Reading a nanobody interface with the SUKH-4 immunity protein

A tryptophan on one of the target's helices, with a glutamate and an asparagine about a turn to either side, marks this site on the SUKH-4 immunity protein from Streptomyces. The binder is a nanobody of 123 residues. All structures here are models, so every effect on binding is a prediction rather than a measurement.

Target sequence: MASAPLRAPHAYPTTERMIMSNESIDEESPQFSMTQLHFRESVEDPRVPKYFDVPDEAIGSVYQALDFLEPVTIGAHGEFVKFGSTGLFGSILWDPRTGHVVQSGKSLEHVVLVNTNLERFSLCVRGLIERYPFDADEGGDSWDAAAQDVEDFLRHTDPEAYATEGNLWYELKWDIINGDFS

Starting nanobody: QVQLQESGGGLVQAGGSLRLSCTASGRTVSTLATGWFRQAPGKDREFVAAIRSKSGSTDNAGSVKGRFTISRDNAKNTVYLQMNSLKPEDTAVYYCAALAFGRITDADWYEYWGQGTQVTVSS

Predicted starting complex, target first:
């Protein structure tokens, strides 16, 4: 039975009542939420946790959690645990060798660093959601300032992840500059 | 859902110029990142240039920086690749492609593809 929170109209991992001042009623704003994922079938690898606590989603196609954890082989890189998707064809995965969160494209041949661990990935998703909608209605420099704020946050939270050009955080910055994720 | 059609390919002398067009139908180019990729015979497909949907910022492969310029005309729903100072090694089939979100320099992330247009640069 799904509960009907008084909070944000779209569910996020952390539910929390927020009331926008211009409505002075019980409307909710976007909130960060976590979900717990399990494998469909047990995995016999002591490096791999039995379940993952991951963000439920992030702003449309940037990231969504799967329904179940999926073991995935990526080319010559070995086995990973897929826990989410990004874009139409992208996978978000966990590397049991390093604890890194990585992304891979349609062919599952290459990996690109997203975050150095699940906790930092979750903090980055949370920080993004808390900054939405990035001052969409201001003219002039507001979009550049919003993008810079997100960049500074990501760089502080996980500097090695942000140094990876072309990953989902890097491409997200460019979308923020225009102020539209729809 | 989205159809992409390249045009403007052909034969050109080394040092010459050519402009490719990629016209979209189904969705506007302002909602998708658009990229150009090329594939020469016997070689892997490689990234050439891309323009982001929102910001309009561009990336170019190092091999074409300073020579190729990607641009967009939203009214015509068309993305252009202006190719100057062409060299024989630019000979390839050029594909336009589009994506909503992902790595714009990586073909593995592109959702929609045109059929390609041949560019041949003679020495």
């Amino acid at each position: 039975m799904a509960s009907a929170p008084l909070r944000a109209p779209h569910a996020y991992p952390t539910t929390e009542r927020m009331i926008m001042s211009n409505e002075s009623i019980d409307e909710e704003s976007p909130q960060f939420s976590m979900t717990q994922l399990h494998f469909r079938e047990s995995v016999e690898d002591p490096r791999v946790p039995k379940y993952f606590d991951v963000p439920d989603e992030a702003i449309g196609s940037v990231y969504q959690a799967l329904d179940f954890l999926e073991p995935v082989t990526i080319g010559a890189h070995g086995e990973f645990v897929k826990f989410g998707s990004t874009g139409l064809f992208g996978s978000i995965l966990w590397d049991p060798r390093t604890g890194h969160v990585v992304q891979s494209g349609k062919s599952l041949e290459h990996v690109v660093l997203v975050n150095t661990n699940l906790e930092r990935f979750s903090l980055c998703v949370r920080g993004l959601i808390e900054r939405y909608p990035f001052d969409a209605d201001e003219g002039g420099d507001s979009w550049d300032a919003a993008a810079q704020d997100v960049e500074d946050f990501l760089r502080h939270t996980d500097p090695e992840a942000y140094a990876t050009e072309g990953n989902l955080w890097y491409e997200l910055k460019w979308d923020i500059i225009n102020g539209d994720f729809s | 859902q989205v159809q992409l059609q390249e045009s403007g390919g052909g034969l050109v002398q080394a040092g010459g110029s050519l402009r490719l067009s990629c016209t979209a139908s189904g969705r506007t180019v302002s909602t998708l990142a658009t990229g150009w990729f090329r594939q020469a015979p016997g070689k892997d497909r490689e990234f050439v240039a891309a323009i982001r949907s929102k910001s309009g910022s561009t990336d170019n492969a190092g091999s074409v920086k300073g020579r190729f310029t990607i641009s967009r005309d939203n009214a015509k729903n068309t993305v252009y690749l202006q190719m100057n100072s062409l060299k024989p090694e630019d000979t390839a089939v050029y594909y336009c492609a589009a994506l909503a979100f992902g790595r714009i320099t990586d073909a593995d992330w592109y959702e929609y593809w045109g059929q390609g247009t041949q560019v041949t640069v003679s020495s």

Numbering runs sequentially along each chain, without an antibody scheme. At the start, the binder's CDR2 loop lies against target E171, W174, N178 and D180, while CDR3 reaches from L168 across to T86–G90 and Q103–S107. Each trial edits the working design, meaning the best so far, and is compared with it.

1. A quick check on D108A: predicted gain, loss or wash? A large loss. In CDR3, D108 hydrogen-bonds to the backbone of target K106 and S107 and to the S107 side chain. Alanine has no carboxylate to accept such bonds, which probably explains why the variant finds no reliable placement on the target.

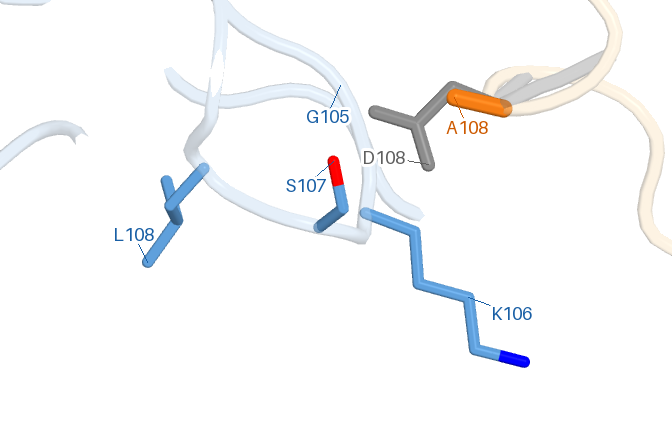
D108A overlaid on the earlier pose, with the old side chain gray, the new one orange and target G105–L108 blue. Only one of the repeated predictions is pictured each time, with dashes for its possible hydrogen bonds; only those that persist from model to model count as bonds in the text.

2. Before R52M goes on an order sheet, is it predicted to hurt binding? Yes, severely. R52, in CDR2, forms a salt bridge with target E171 and rests against W174. Methionine is long but uncharged, and the modeled complex becomes uncertain, suggesting that the charge pair matters.

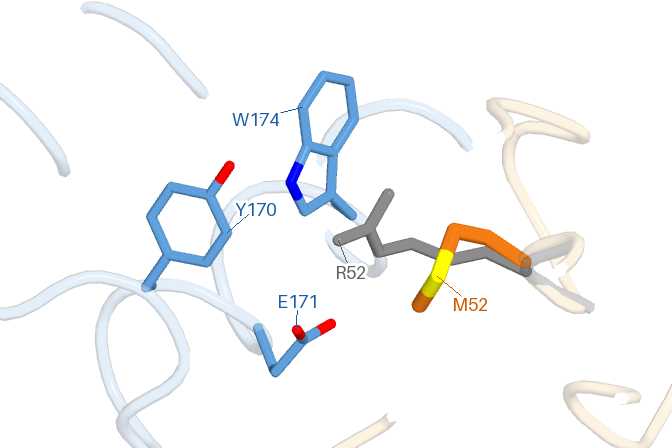
R52M overlaid on the earlier pose, near target Y170, E171 and W174.

3. How is R52L/D108H/E111M predicted to bind compared with the working design? Far more weakly, with no dependable binding mode. The edits remove the salt bridge to target E171, the carboxylate at target K106 and S107, and the CDR3 glutamate lying against target L88 and F89. Positions 52 and 108 are each sensitive alone, so this says little about E111M.

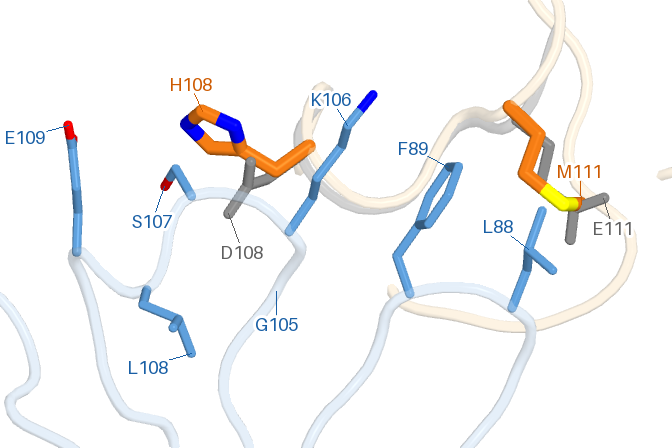
D108H and E111M overlaid on the earlier pose, near target L88, F89 and G105–E109.

4. Might S57H be expected to bind more poorly? No, it should bind better. This CDR2 position touches target W174 before and after, but histidine plausibly offers the indole a broader, flatter partner. Binder S55 also gains a hydrogen bond to target N178, and binder F101 reaches target D175. S57H joins the working design.

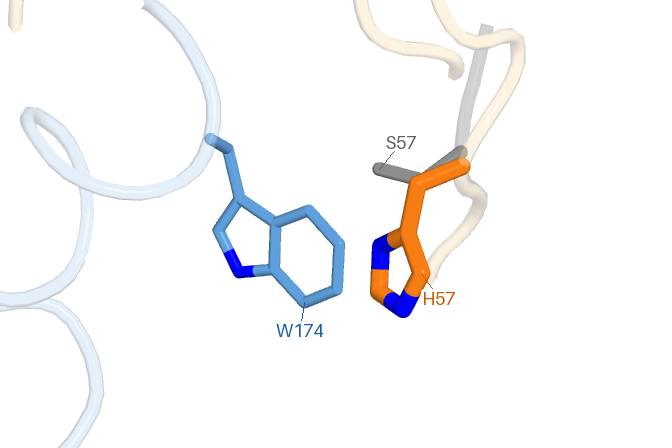
S57H beside target W174.

5. Is D108G a predicted gain, loss or wash? A large loss, and the model cannot settle on a complex. Like alanine, glycine keeps a backbone but loses the side-chain bonds to target K106 and S107. Together, the two edits point to the aspartate side chain as an anchor.

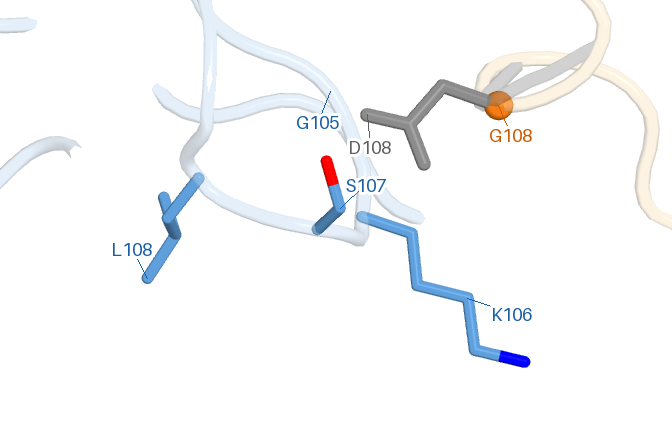
D108G overlaid on the earlier pose, near target G105–L108.

6. Would ordering R103A mean a predicted cost in binding? Yes, binding suffers. R103, in CDR3, contacts target V112 and G166 and hydrogen-bonds to the G166 backbone. Alanine only grazes target G166 and E171, probably because it lacks both reach and a side-chain donor.

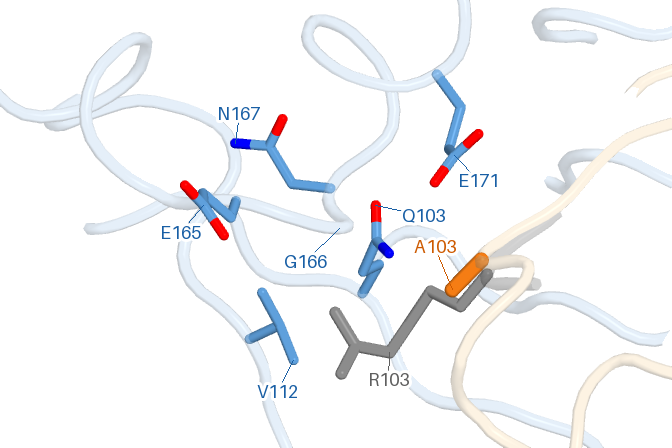
R103A near target V112, G166 and E171.

7. How should S30D/R103S/Y110S bind relative to the working design? Far more weakly, the prediction says, with no trustworthy placement. S30, in CDR1, has no steady target contact, and Y110, in CDR3, merely brushes target F89. Losing the arginine's hold on target G166 may contribute, but R103A costs less, so the old contacts do not fully explain this drop.

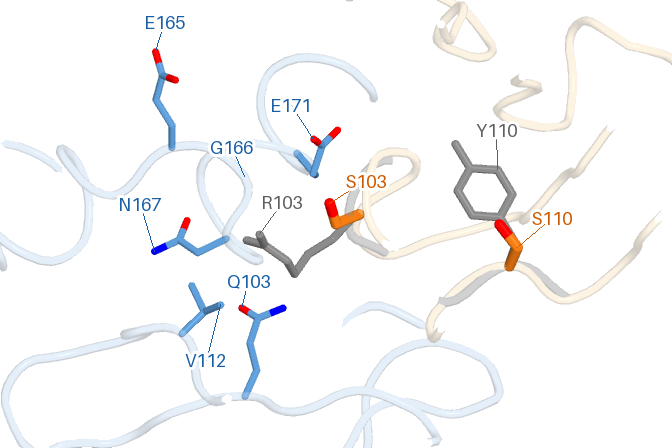
R103S and Y110S overlaid on the earlier pose, with target V112, G166 and E171.

8. Might S55R be expected to weaken binding? No, it should bind far better. Serine at this CDR2 position contacts only target N178. Arginine keeps a backbone bond there and extends to target G140 and W143, forming a salt bridge with D144 and hydrogen bonds to the G140 and I177 backbones. Its length and charge appear well suited to bridging these helices. Binder R52 and G56 also gain contact with target N178, and S55R is carried forward.

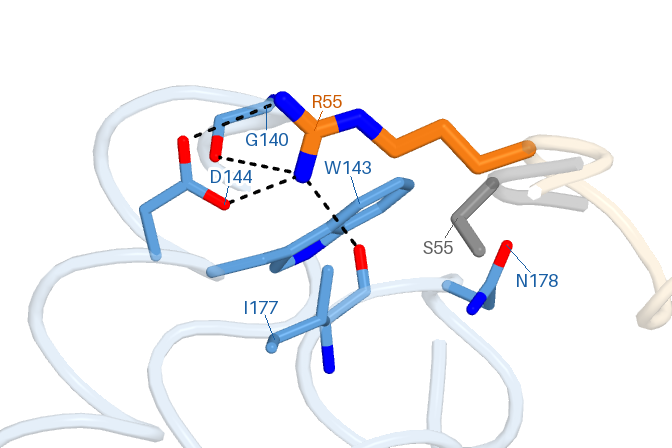
S55R among target G140, W143, D144, I177 and N178.

9. What is the prediction for S53N/K54S/W109N: gain, loss or wash? A large loss. In CDR2, N53 keeps the hydrogen bond to target D180, but S54 loses the lysine's bonds to target S182. In CDR3, W109 covers target T86, G90 and Q103–G105, whereas asparagine just skims F89 and G105. Binder R103 also loses its bond to target G166. Removing the broad ring is a likely cause, though it is not tested alone.

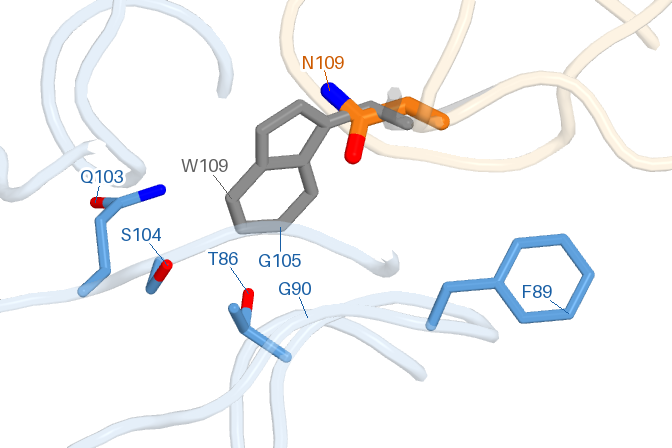
W109N near target T86, F89, G90 and Q103–G105.

10. If I104H were ordered, would binding be expected to suffer? No, it is essentially neutral. This CDR3 residue bonds to target E171 through its backbone either way, and histidine adds a side-chain bond. Binder R52 gains a salt bridge with target D175, while binder K54 loses its bond to the target S182 backbone. These changes may offset each other, and the working design keeps I104.

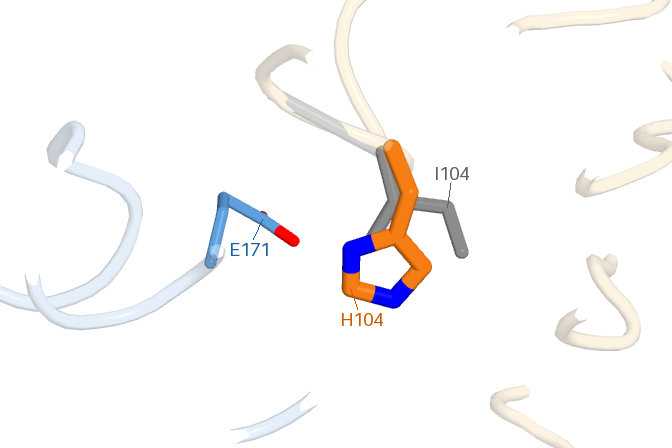
I104H beside target E171.

11. How does predicted binding of K54H/A100D/R103N compare with the working design? It is tighter. H54 trades the lysine's bonds to target S182 for contact with G179 and D180. D100, in CDR3, lightly touches target D175, as alanine does, and also S61. N103 stays against target G166 but gives up V112 and the hydrogen bond. The contacts do not clearly explain the gain, and no edit can be credited alone. All three are kept.

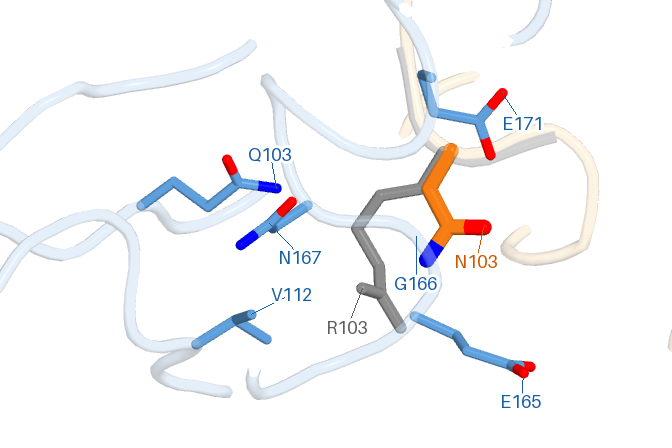
R103N near target V112, G166 and E171.

12. Might T31I/D108Y/Y110K be expected to bind more poorly? Yes, far more poorly, and its position on the target is unresolved. T31, in CDR1, makes no steady contact, and Y110 only brushes target F89. Replacing the compact carboxylate at target K106 and S107 with a bulky ring is the likeliest cause, given the single edits at 108.

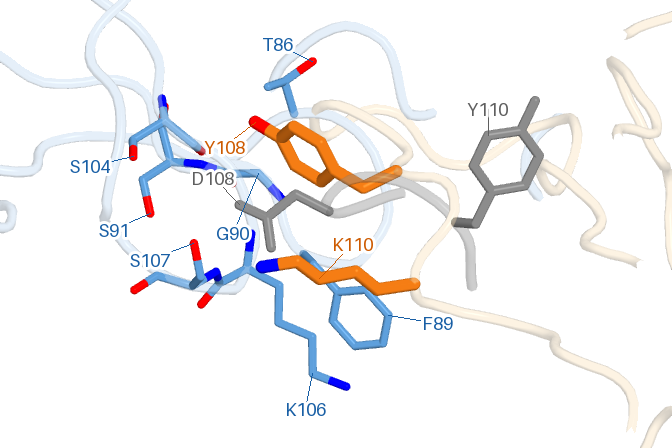
D108Y and Y110K overlaid on the earlier pose, near target F89, K106 and S107.

13. Does R55S/H57R/D100A come out as a predicted gain, loss or wash? A large loss. S55 retreats to target N178, giving up G140, W143, D144 and I177. R57 still meets target W174 but loses the hydrogen bonds that H57 by now makes to N178. A100 has no steady contact. Undoing S55R probably accounts for much of the loss.

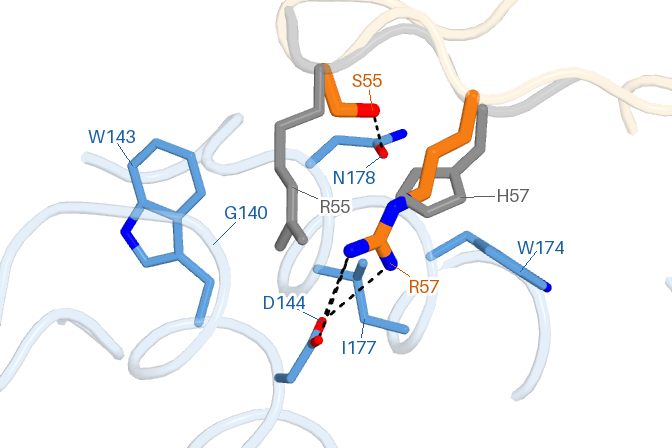
R55S and H57R near target G140, W143, D144, W174, I177 and N178.

14. Before ordering H54K/R55S/H57S, should one expect it to hurt binding? Yes, greatly. With the starting CDR2 restored, K54 touches target N178 instead of G179 and D180, S55 cannot reach target D144, and S57 keeps only target W174. Binder R52 and G56 also let go of target N178. This agrees with the earlier gains from S57H and S55R but cannot isolate position 54.

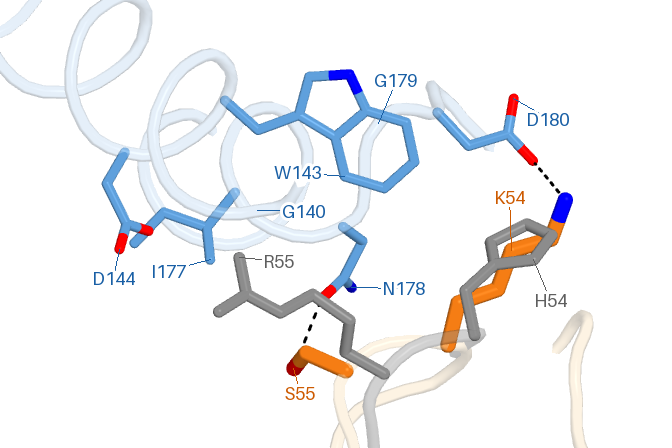
R55S and H54K near target G140, W143, D144 and I177–D180.

15. How is G102T expected to bind beside the working design? Far more weakly. G102, in CDR3, scarcely meets target E171, while threonine rests against target L168. That added contact does not explain the loss. The branched side chain may crowd the interface, or the loop may need a backbone shape that favors glycine.

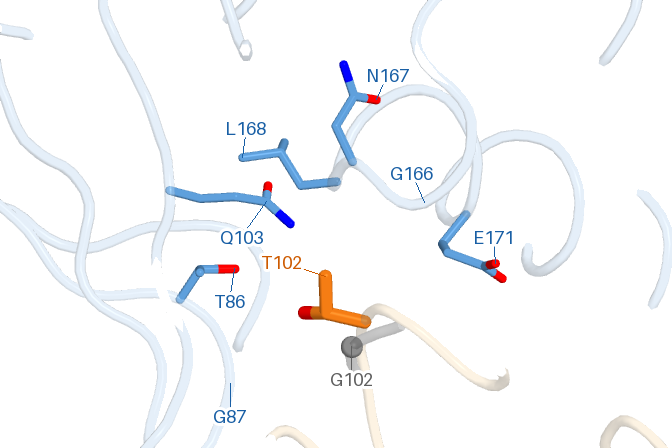
G102T near target T86, G87, L168 and E171.

16. Might R27I/D100N/I104E be expected to bind less well? Yes, poorer binding is expected. Position 27, in CDR1, has no steady contact either way, and N100 gains a hydrogen bond to target S61. E104, however, loses the backbone bond to target E171. Repulsion between the glutamates is plausible and fits the tolerance of histidine there, but the edit is not isolated.

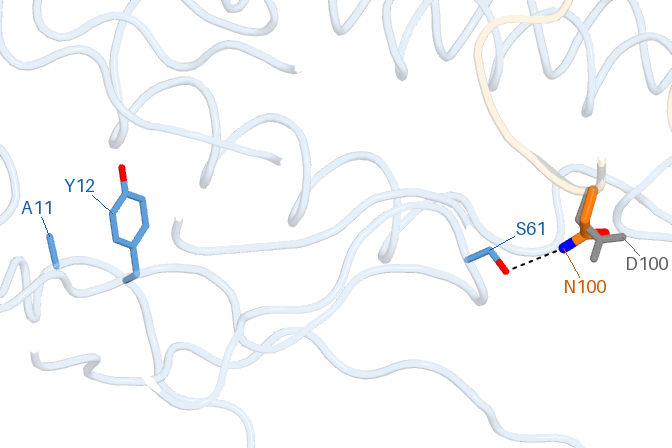
D100N near target A11, Y12 and S61.

17. Is G56F/F101P/D108N predicted to be a gain, loss or wash? A large loss, with no credible complex. G56, in CDR2, bonds to target N178 through its backbone, and phenylalanine may crowd it. Proline removes the CDR3 ring lying among target V62, L168 and L172. Asparagine removes the charge beside target K106 and S107. Any of these could be responsible.

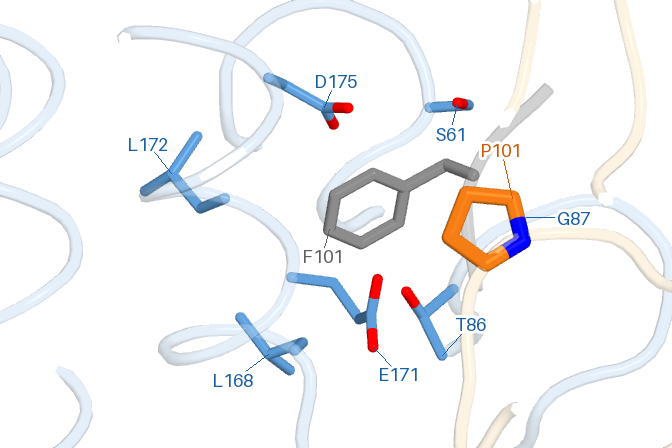
F101P overlaid on the earlier pose, near target S61, L168, E171, L172 and D175.

The best design overall comes from trial 11. It carries K54H/S55R/S57H/A100D/R103N, has a confidently modeled interface, and is predicted to bind far better than the start.

Final nanobody: QVQLQESGGGLVQAGGSLRLSCTASGRTVSTLATGWFRQAPGKDREFVAAIRSHRGHTDNAGSVKGRFTISRDNAKNTVYLQMNSLKPEDTAVYYCAALDFGNITDADWYEYWGQGTQVTVSS

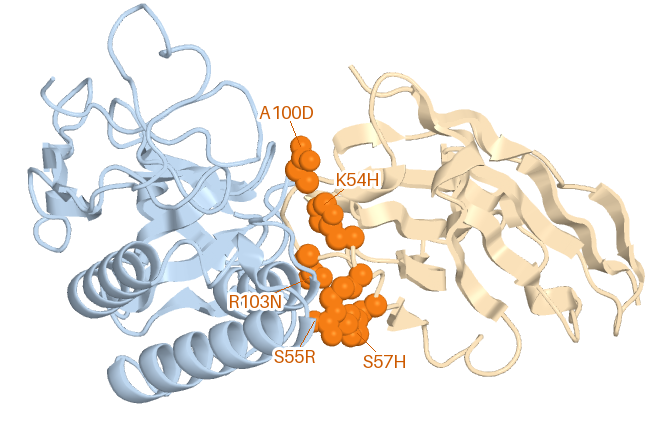
The final complex, with the target pale blue, the binder pale orange and side chains that differ from the start as orange spheres.

In CDR2, the predictions favor arginine at 52 to pair with target E171, arginine at 55 to reach target D144 and nearby backbone, and histidine at 57 against target W174 and N178. In CDR3, they favor aspartate at 108 for target K106 and S107, and glycine at 102. The rings of binder F101, against target L168 and L172, and binder W109, over target T86, G90 and Q103–G105, also look worth keeping, although neither is edited alone.

Binder position 104 tolerates histidine, and 103 can take asparagine alongside K54H/A100D, while alanine there costs predicted binding. The predictions argue against removing the charge at 52 or 108, shortening 55, putting threonine at 102 and, less certainly, placing an acid at 104 beside target E171.